Researcher: The target is an invasion associated locus B family protein from Sphingobium, possibly a single domain of it. The site spans its strands and neighbouring loops.

Target sequence: MNRYSSMSLLTAAAILLIAPVQAAEPAAAPESRVQHGDWTLLCSPRDALPPCELAQAVTDRAGGKPVMRLSIAYGGKDDRYGVQFEVPTGIFVQGDVPVRLGEGQPLPGFRVTRCETTGCFIDRIMARKELDPFFGSEKGAIALRTSAGEPMVIPLSFKGFADGMRAMEERNRTWAKGKGGKADAAPSRP

Starting minibinder, 63 residues: MEGLTADELIKLHFKDGKSLYSLLIKNVPPKKKDVKVYNFDDYSDLDLSEDETIQVIMDIVLS

Structure prediction before any mutation:
């Protein structure tokens, strides 16, 4: 019986092991992973939720522990994106979380929205135009504070972001609109 | 199926660790990158406020 205890074993200990997924998948699988620079496009066919998510996840070099995930997804119904950081627990949660990309000013609007036993989350809705700095930069940073208030800064990478976003947008937009094969959707075609 | 608004996306796609990232790491972990995390203790000798320390570290990271 191999179905018990697997969820509790997902803590950081195995994360140091490299499990690269090559850019080309050998066959059409129910799930896929495509590397775009420092970003991974994660896809799985789904009916009720978008099929793809673009993600970057990093470990602290010093201790090998996961310290940040940044994910972006697109729902297709409006021109806005869901953006989520997942960061460690035990952080100071009041006020804005500083996020900078390249030479620009810090982006406003990032705040811890909830913490769970596994991590704290910074959820944000961003218009497509608000993502322009993500496309125009190669480097970024997020600054967290410990519960004692001490700064902790984690580097971000935007290498491969543009290609990954294009691929995620195409897949999720196609899912959102459905293929134009439904006859009842064609009353405007004489 | 008309897709989801961004509000629905946050509520449904990213809720409770149910994002694709969370589901897929159970089967095959995604690639992760090791980075240097910059801590306050490494810069405490600069006699700066915590906000100033963040600014200095971000300038280093982004240089």
């Amino acid at each position: 019986m191999n179905r018990y205890s697997s969820m509790s074993l997902l803590t950081a200990a195995a994360i140091l092991l490299i499990a690269p997924v090559q850019a080309a998948e050998p066959a059409a699988a129910p799930e896929s992973r495509v590397q775009h620079g420092d970003w991974t496009l994660l896809c799985s066919p789904r009916d009720a939720l978008p099929p793809c998510e673009l993600a970057q996840a990093v470990t602290d070099r010093a201790g090998g522990k996961p310290v940040m995930r940044l994910s972006i997804a697109y729902g297709g119904k409006d021109d806005r994106y869901g953006v989520q950081f997942e960061v460690p627990t035990g952080i100071f949660v009041q006020g804005d979380v500083p996020v900078r990309l390249g030479e620009g000013q810090p982006l406003p609007g990032f705040r811890v929205t909830r913490c769970e036993t596994t991590g704290c989350f910074i959820d944000r809705i961003m218009a497509r135009k608000e993502l322009d700095p993500f496309f125009g930069s190669e480097k970024g940073a997020i600054a967290l504070r410990t519960s004692a208030g001490e700064p902790m800064v984690i580097p971000l990478s935007f290498k491969g972001f543009a290609d990954g976003m294009r691929a995620m947008e195409e897949r999720n937009r196609t899912w959102a609109k459905g293929k134009g094969g439904k006859a009842d959707a064609a009353p405007s075609r004489p | 199926m008309e897709g989801l608004t961004a509000d629905e996306l946050i509520k449904l796609h990213f809720k409770d660790g149910k994002s694709l990232y969370s589901l897929l790491i159970k089967n095959v972990p995604p690639k992760k990158k090791d980075v240097k995390v910059y801590n306050f203790d490494d810069y405490s000798d600069l006699d700066l406020s915590e906000d100033e320390t963040i600014q200095v570290i971000m300038d280093i990271v982004l240089s």

Modeller: All structures and binding outcomes here are computed, and none has experimental support. Mutations are in the binder, and the partners they touch are the target's.

Researcher: The first round puts serine in place of Asp16, near the target's like-charged Glu116, and phenylalanine in place of loop residue Leu20, which nestles against Leu42, Arg46 and Glu53.

Modeller: Predicted affinity is about the same, so the start remains the working design. Both new residues only graze the target, but the binder shifts, and fresh contacts elsewhere may compensate.

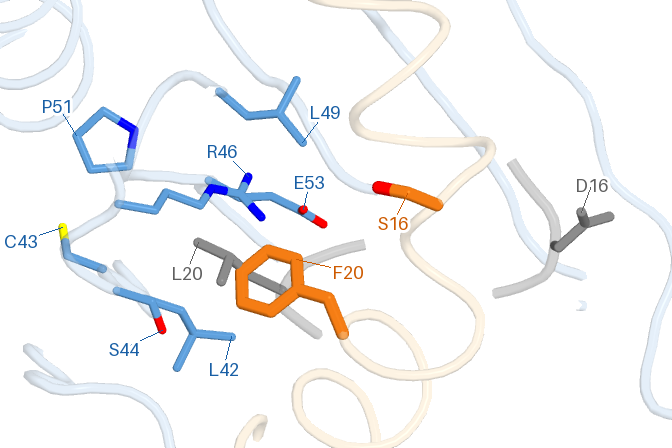
Phenylalanine in place of Leu20 and serine in place of Asp16, with target Leu42, Ser44 and Leu49; old side chains are gray, new ones orange and target residues blue. Dashes in these pictures mark polar contacts in a single prediction; the description keeps to bonds found in a majority of the models.

Researcher: What about glutamate in place of Lys36, which hardly reaches the target, and leucine in place of Phe40, which rests on Glu150 and Pro151?

Modeller: Predicted binding holds level, and neither is kept. Leu40 still covers target Pro151, apparently enough here, while Glu36 stays peripheral.

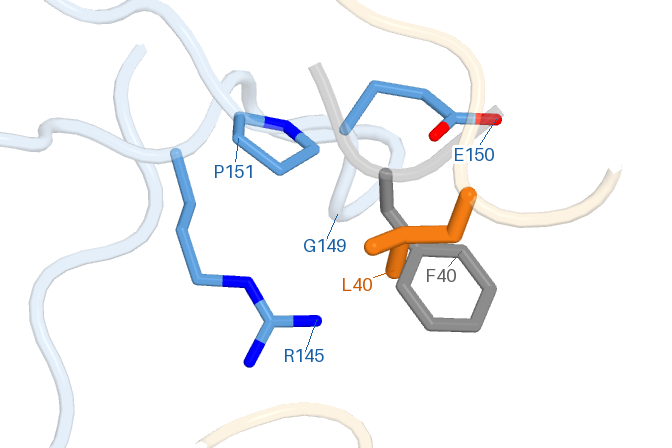
Leucine in place of Phe40, beside target Glu150 and Pro151.

Researcher: Next, tyrosine in place of Lys33, a strand residue salt-bridged to Asp38, and phenylalanine in place of Met58, in the third helix against Pro98, Ile142 and Ala143?

Modeller: This better predicted binder becomes the working design. The pose shifts, with Tyr33 pairing further along the target strand and lying on Pro155, while Phe58 also reaches Val153. Either ring could help by covering nonpolar surface.

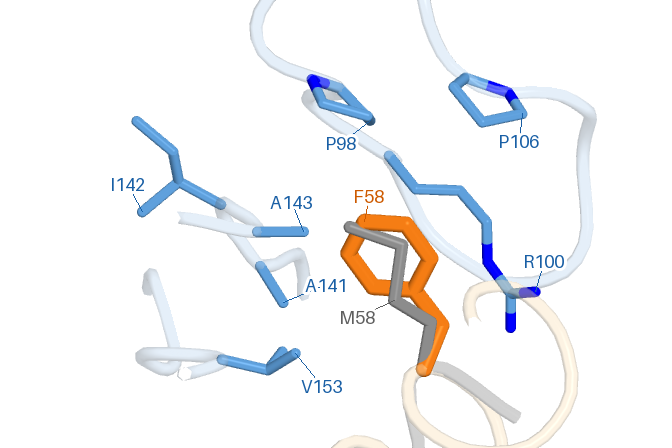
Phenylalanine in place of Met58, with target Pro98, Ala143 and Val153.

Researcher: Then histidine in place of Tyr33, on Pro155, and aspartate in place of Ile54, a helix residue touching Pro151?

Modeller: Predicted affinity is far lower, so both are dropped. His33 keeps the main contacts, while Asp54 trades packing for a salt bridge to target Arg145. That charge pair may be a poor substitute for nonpolar contact.

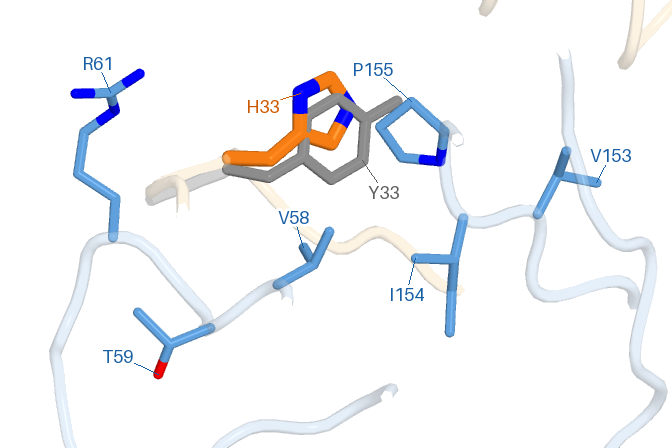
Histidine in place of Tyr33, with target Thr59, Arg61 and Pro155.

Researcher: And methionine in place of Lys18, beside Arg46 and Leu49, with lysine in place of Tyr38, which lies on Pro151 and bonds to its backbone?

Modeller: The pair is expected to hurt badly and is discarded. Met18 preserves its contacts, but Lys38 has no stable partner, making the lost grip on target Pro151 the likelier cause.

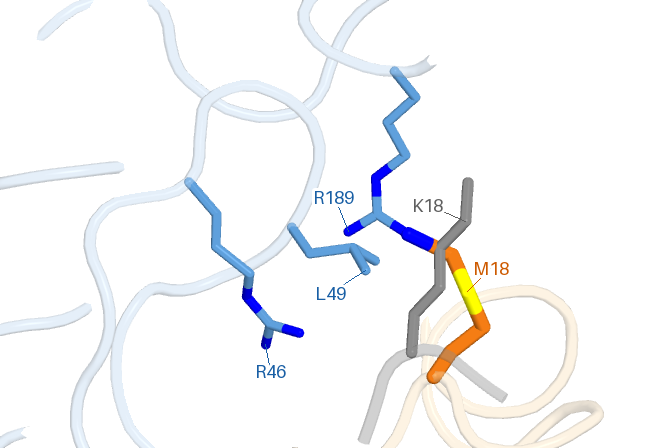
Methionine in place of Lys18, near target Arg46 and Leu49.

Researcher: How about isoleucine in place of Leu24, a loop residue against Ala29 and Pro30, and lysine in place of Gln55, which hydrogen-bonds to Arg100 and touches Pro106?

Modeller: That gives a poorer predicted binder, and it is set aside. Ile24 moves to target Leu42, Glu53 and Arg69. Lys55 bonds to Gln105 instead, perhaps repelled by the positive Arg100.

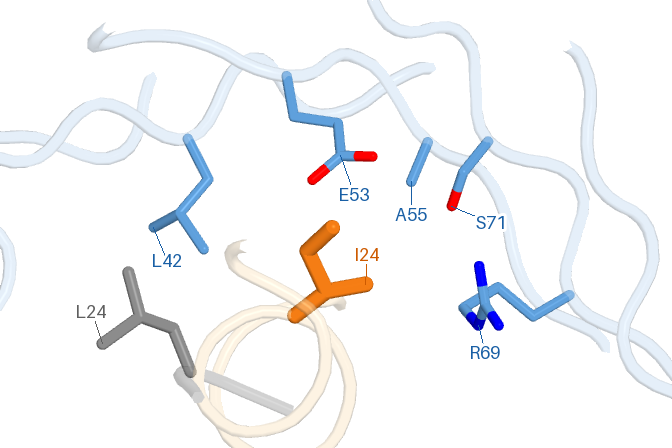
Isoleucine in place of Leu24, with target Leu42, Glu53 and Arg69.

Researcher: Now glutamate in place of Leu23, only brushing the target, and tyrosine in place of Phe40, which now touches Arg145 and Pro151 and has a backbone hydrogen bond with Glu150?

Modeller: Predicted affinity is lower, so neither stays. Glu23 remains marginal, and Tyr40 retains only target Pro151. Losing the Glu150 bond, which Leu40 had, may matter.

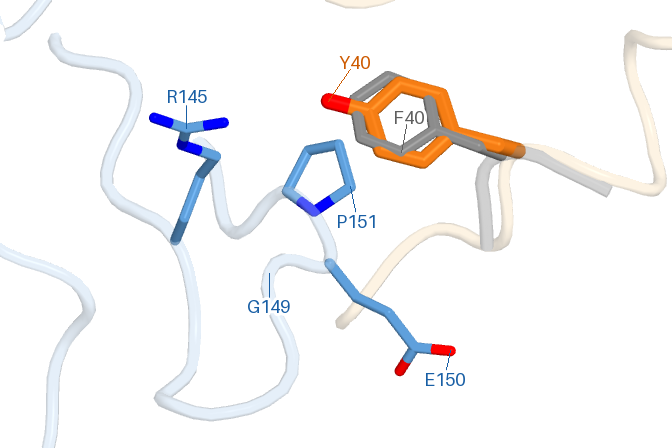
Tyrosine in place of Phe40, near target Arg145, Glu150 and Pro151.

Researcher: What of methionine in place of the marginal Leu23, with isoleucine again in place of Leu24, on Ala29 and Pro30?

Modeller: Predicted binding is essentially unchanged, as is the working design. Met23 takes over target Pro30 while Ile24 moves toward Leu42. This hints that Lys55 causes the earlier drop, though Met23 could be compensating.

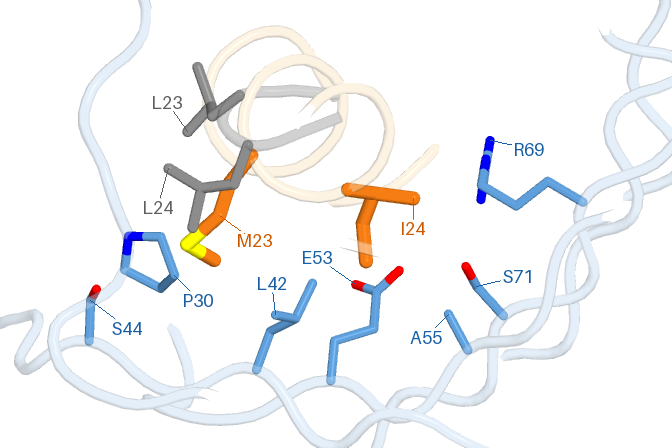
Isoleucine in place of Leu24 and methionine in place of Leu23, with target Pro30 and Leu42.

Researcher: Next, valine in place of Leu20, against Leu42, Arg46, Cys52 and Glu53, and leucine in place of Ile57, on Pro151 and Val153?

Modeller: These are expected to hurt and are left behind. Leu57 keeps its partners, but Val20 touches only target Leu49. Phe20 also leaves this patch without a predicted cost, so the contacts explain the result only partly.

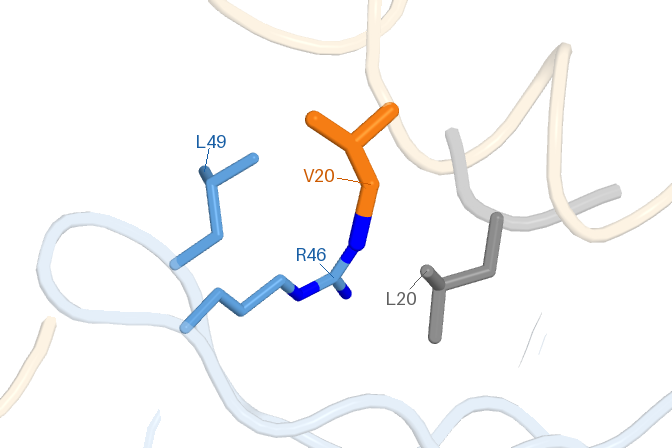
Valine in place of Leu20, near target Arg46 and Leu49.

Researcher: Then phenylalanine in place of Leu24, on Ala29 and Pro30, and valine in place of Lys31, which now pairs with the target strand and salt-bridges Asp38?

Modeller: Predicted affinity is higher, and both enter the working design. Phe24 extends to target Ala27, Leu42 and Ser44, plausibly tying loop to sheet. Val31, a good strand former, keeps the backbone pairing and touches Asp38 and Gln56. Their contributions cannot be separated.

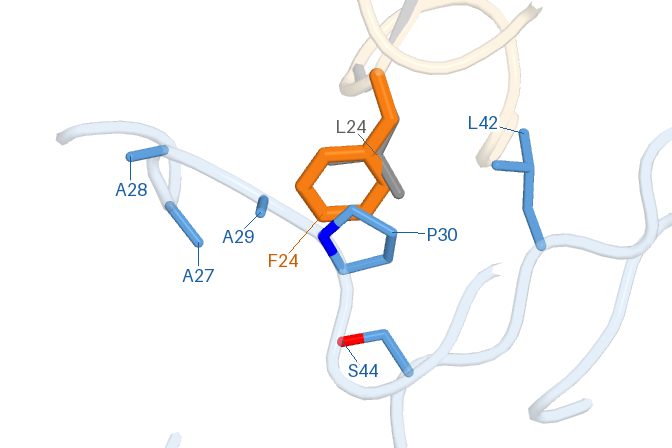
Phenylalanine in place of Leu24, with target Ala27, Pro30 and Leu42.

Researcher: And lysine in place of Leu20, still by Leu42 and Glu53, with tyrosine in place of terminal Ser63, whose backbone bonds to Lys139?

Modeller: It is a much poorer predicted binder and is not adopted. Tyr63 keeps that bond, but Lys20 loses hold of the target, perhaps because its charge suits neither Leu42 nor Arg46.

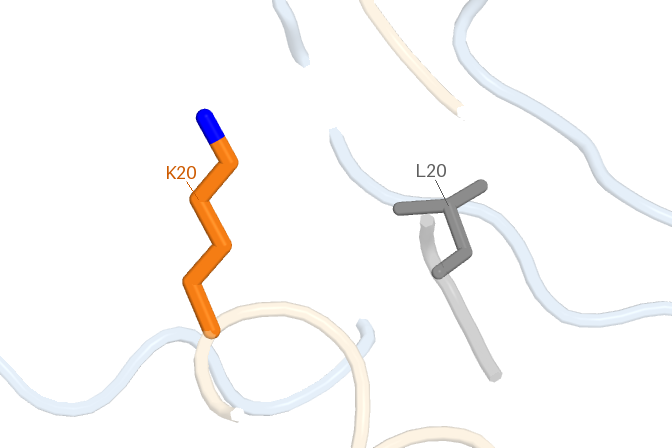
Lysine in place of Leu20, with no target residue close enough to draw.

Researcher: What about serine in place of Asp7, in the first helix and salt-bridged to Arg80, and methionine in place of Phe24, which spans Pro30 and Leu42?

Modeller: Predicted affinity falls, so the working design stands. Ser7 makes no lasting contact, and Met24 touches just target Glu31 and Leu42. Either the lost bridge or the reduced packing could be responsible.

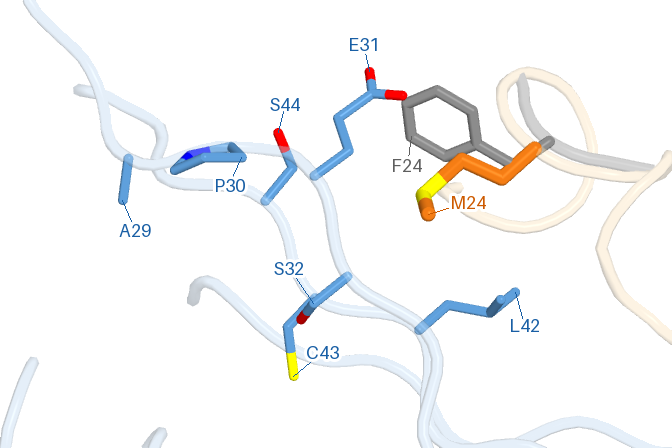
Methionine in place of Phe24, with target Pro30, Glu31 and Leu42.

Researcher: Now glutamate in place of Phe24, on that same patch, and arginine in place of Lys32, which skims Thr59 and Arg61?

Modeller: This is expected to hurt greatly and is rejected. Arg32 gains a hydrogen bond to target Thr59, but Glu24 disengages, probably because the largely nonpolar patch offers its charge little.

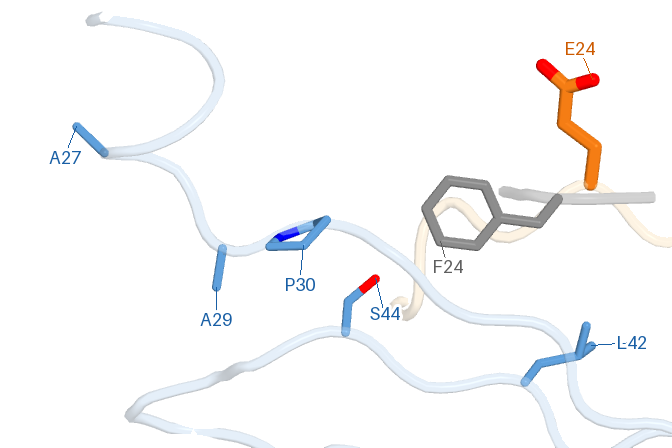
Glutamate in place of Phe24, near target Ala29, Pro30 and Leu42.

Researcher: How about tryptophan in place of Gly3, backbone-bonded to Gly180, and aspartate in place of Leu62, against Gly102, Lys139, Gly140 and Ala141?

Modeller: Predicted affinity is lower, and neither is retained. Trp3 meets target Asp184 while binder Leu4 loses its backbone bonds. Asp62 exchanges packing for a salt bridge to target Arg100. Either disruption could account for it.

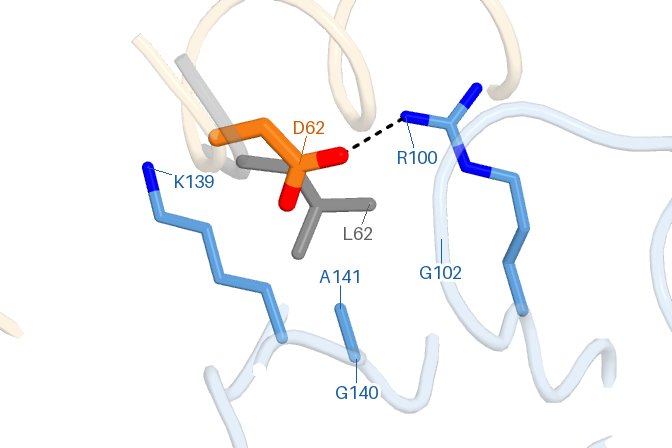
Aspartate in place of Leu62, with target Arg100, Lys139 and Ala141.

Researcher: And arginine in place of Tyr38, on Pro151, with lysine in place of Asp59, salt-bridged to Arg100?

Modeller: Predicted affinity drops sharply, so both go. Neither new residue holds a contact. Arg38 echoes Lys38, and Lys59 is probably repelled by target Arg100.

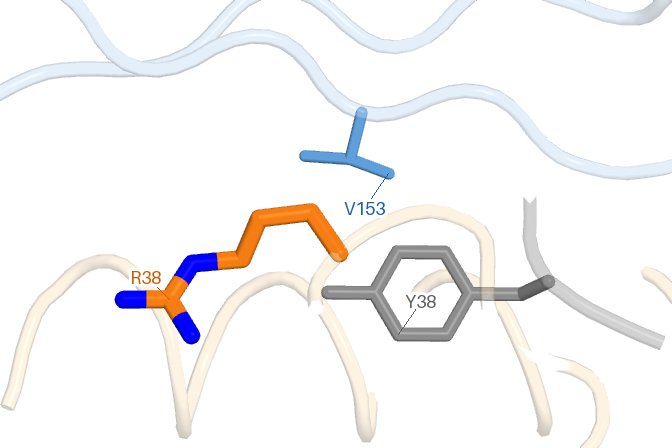
Arginine in place of Tyr38, near target Val153.

Researcher: Which design is best overall?

Modeller: The working design carrying Phe24, Val31, Tyr33 and Phe58. It is a far better predicted binder than the start, with a confidently modelled interface.

Final sequence: MEGLTADELIKLHFKDGKSLYSLFIKNVPPVKYDVKVYNFDDYSDLDLSEDETIQVIFDIVLS

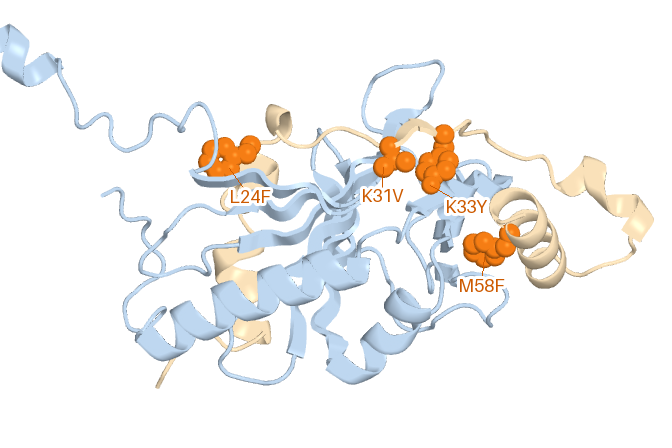
The final complex, target pale blue and binder pale orange, with side chains that differ from the start as orange spheres.

Researcher: So what does this target want?

Modeller: With the caveat that mutations come in pairs, the predictions favor broad nonpolar contact: binder Phe24 across target Pro30 and Leu42, Tyr33 on Pro155, Tyr38 on Pro151, and Phe58 by Ala143 and Val153. They favor keeping backbone pairing through binder Val31 and Tyr33, leucine at 20, and phenylalanine or leucine at 40. Binder Asp7 suits target Arg80, while Gln55 and Asp59 suit target Arg100. They disfavor charges at binder positions 20, 24, 38, 54 and 62, even where a salt bridge forms, and lysine facing the target's Arg100.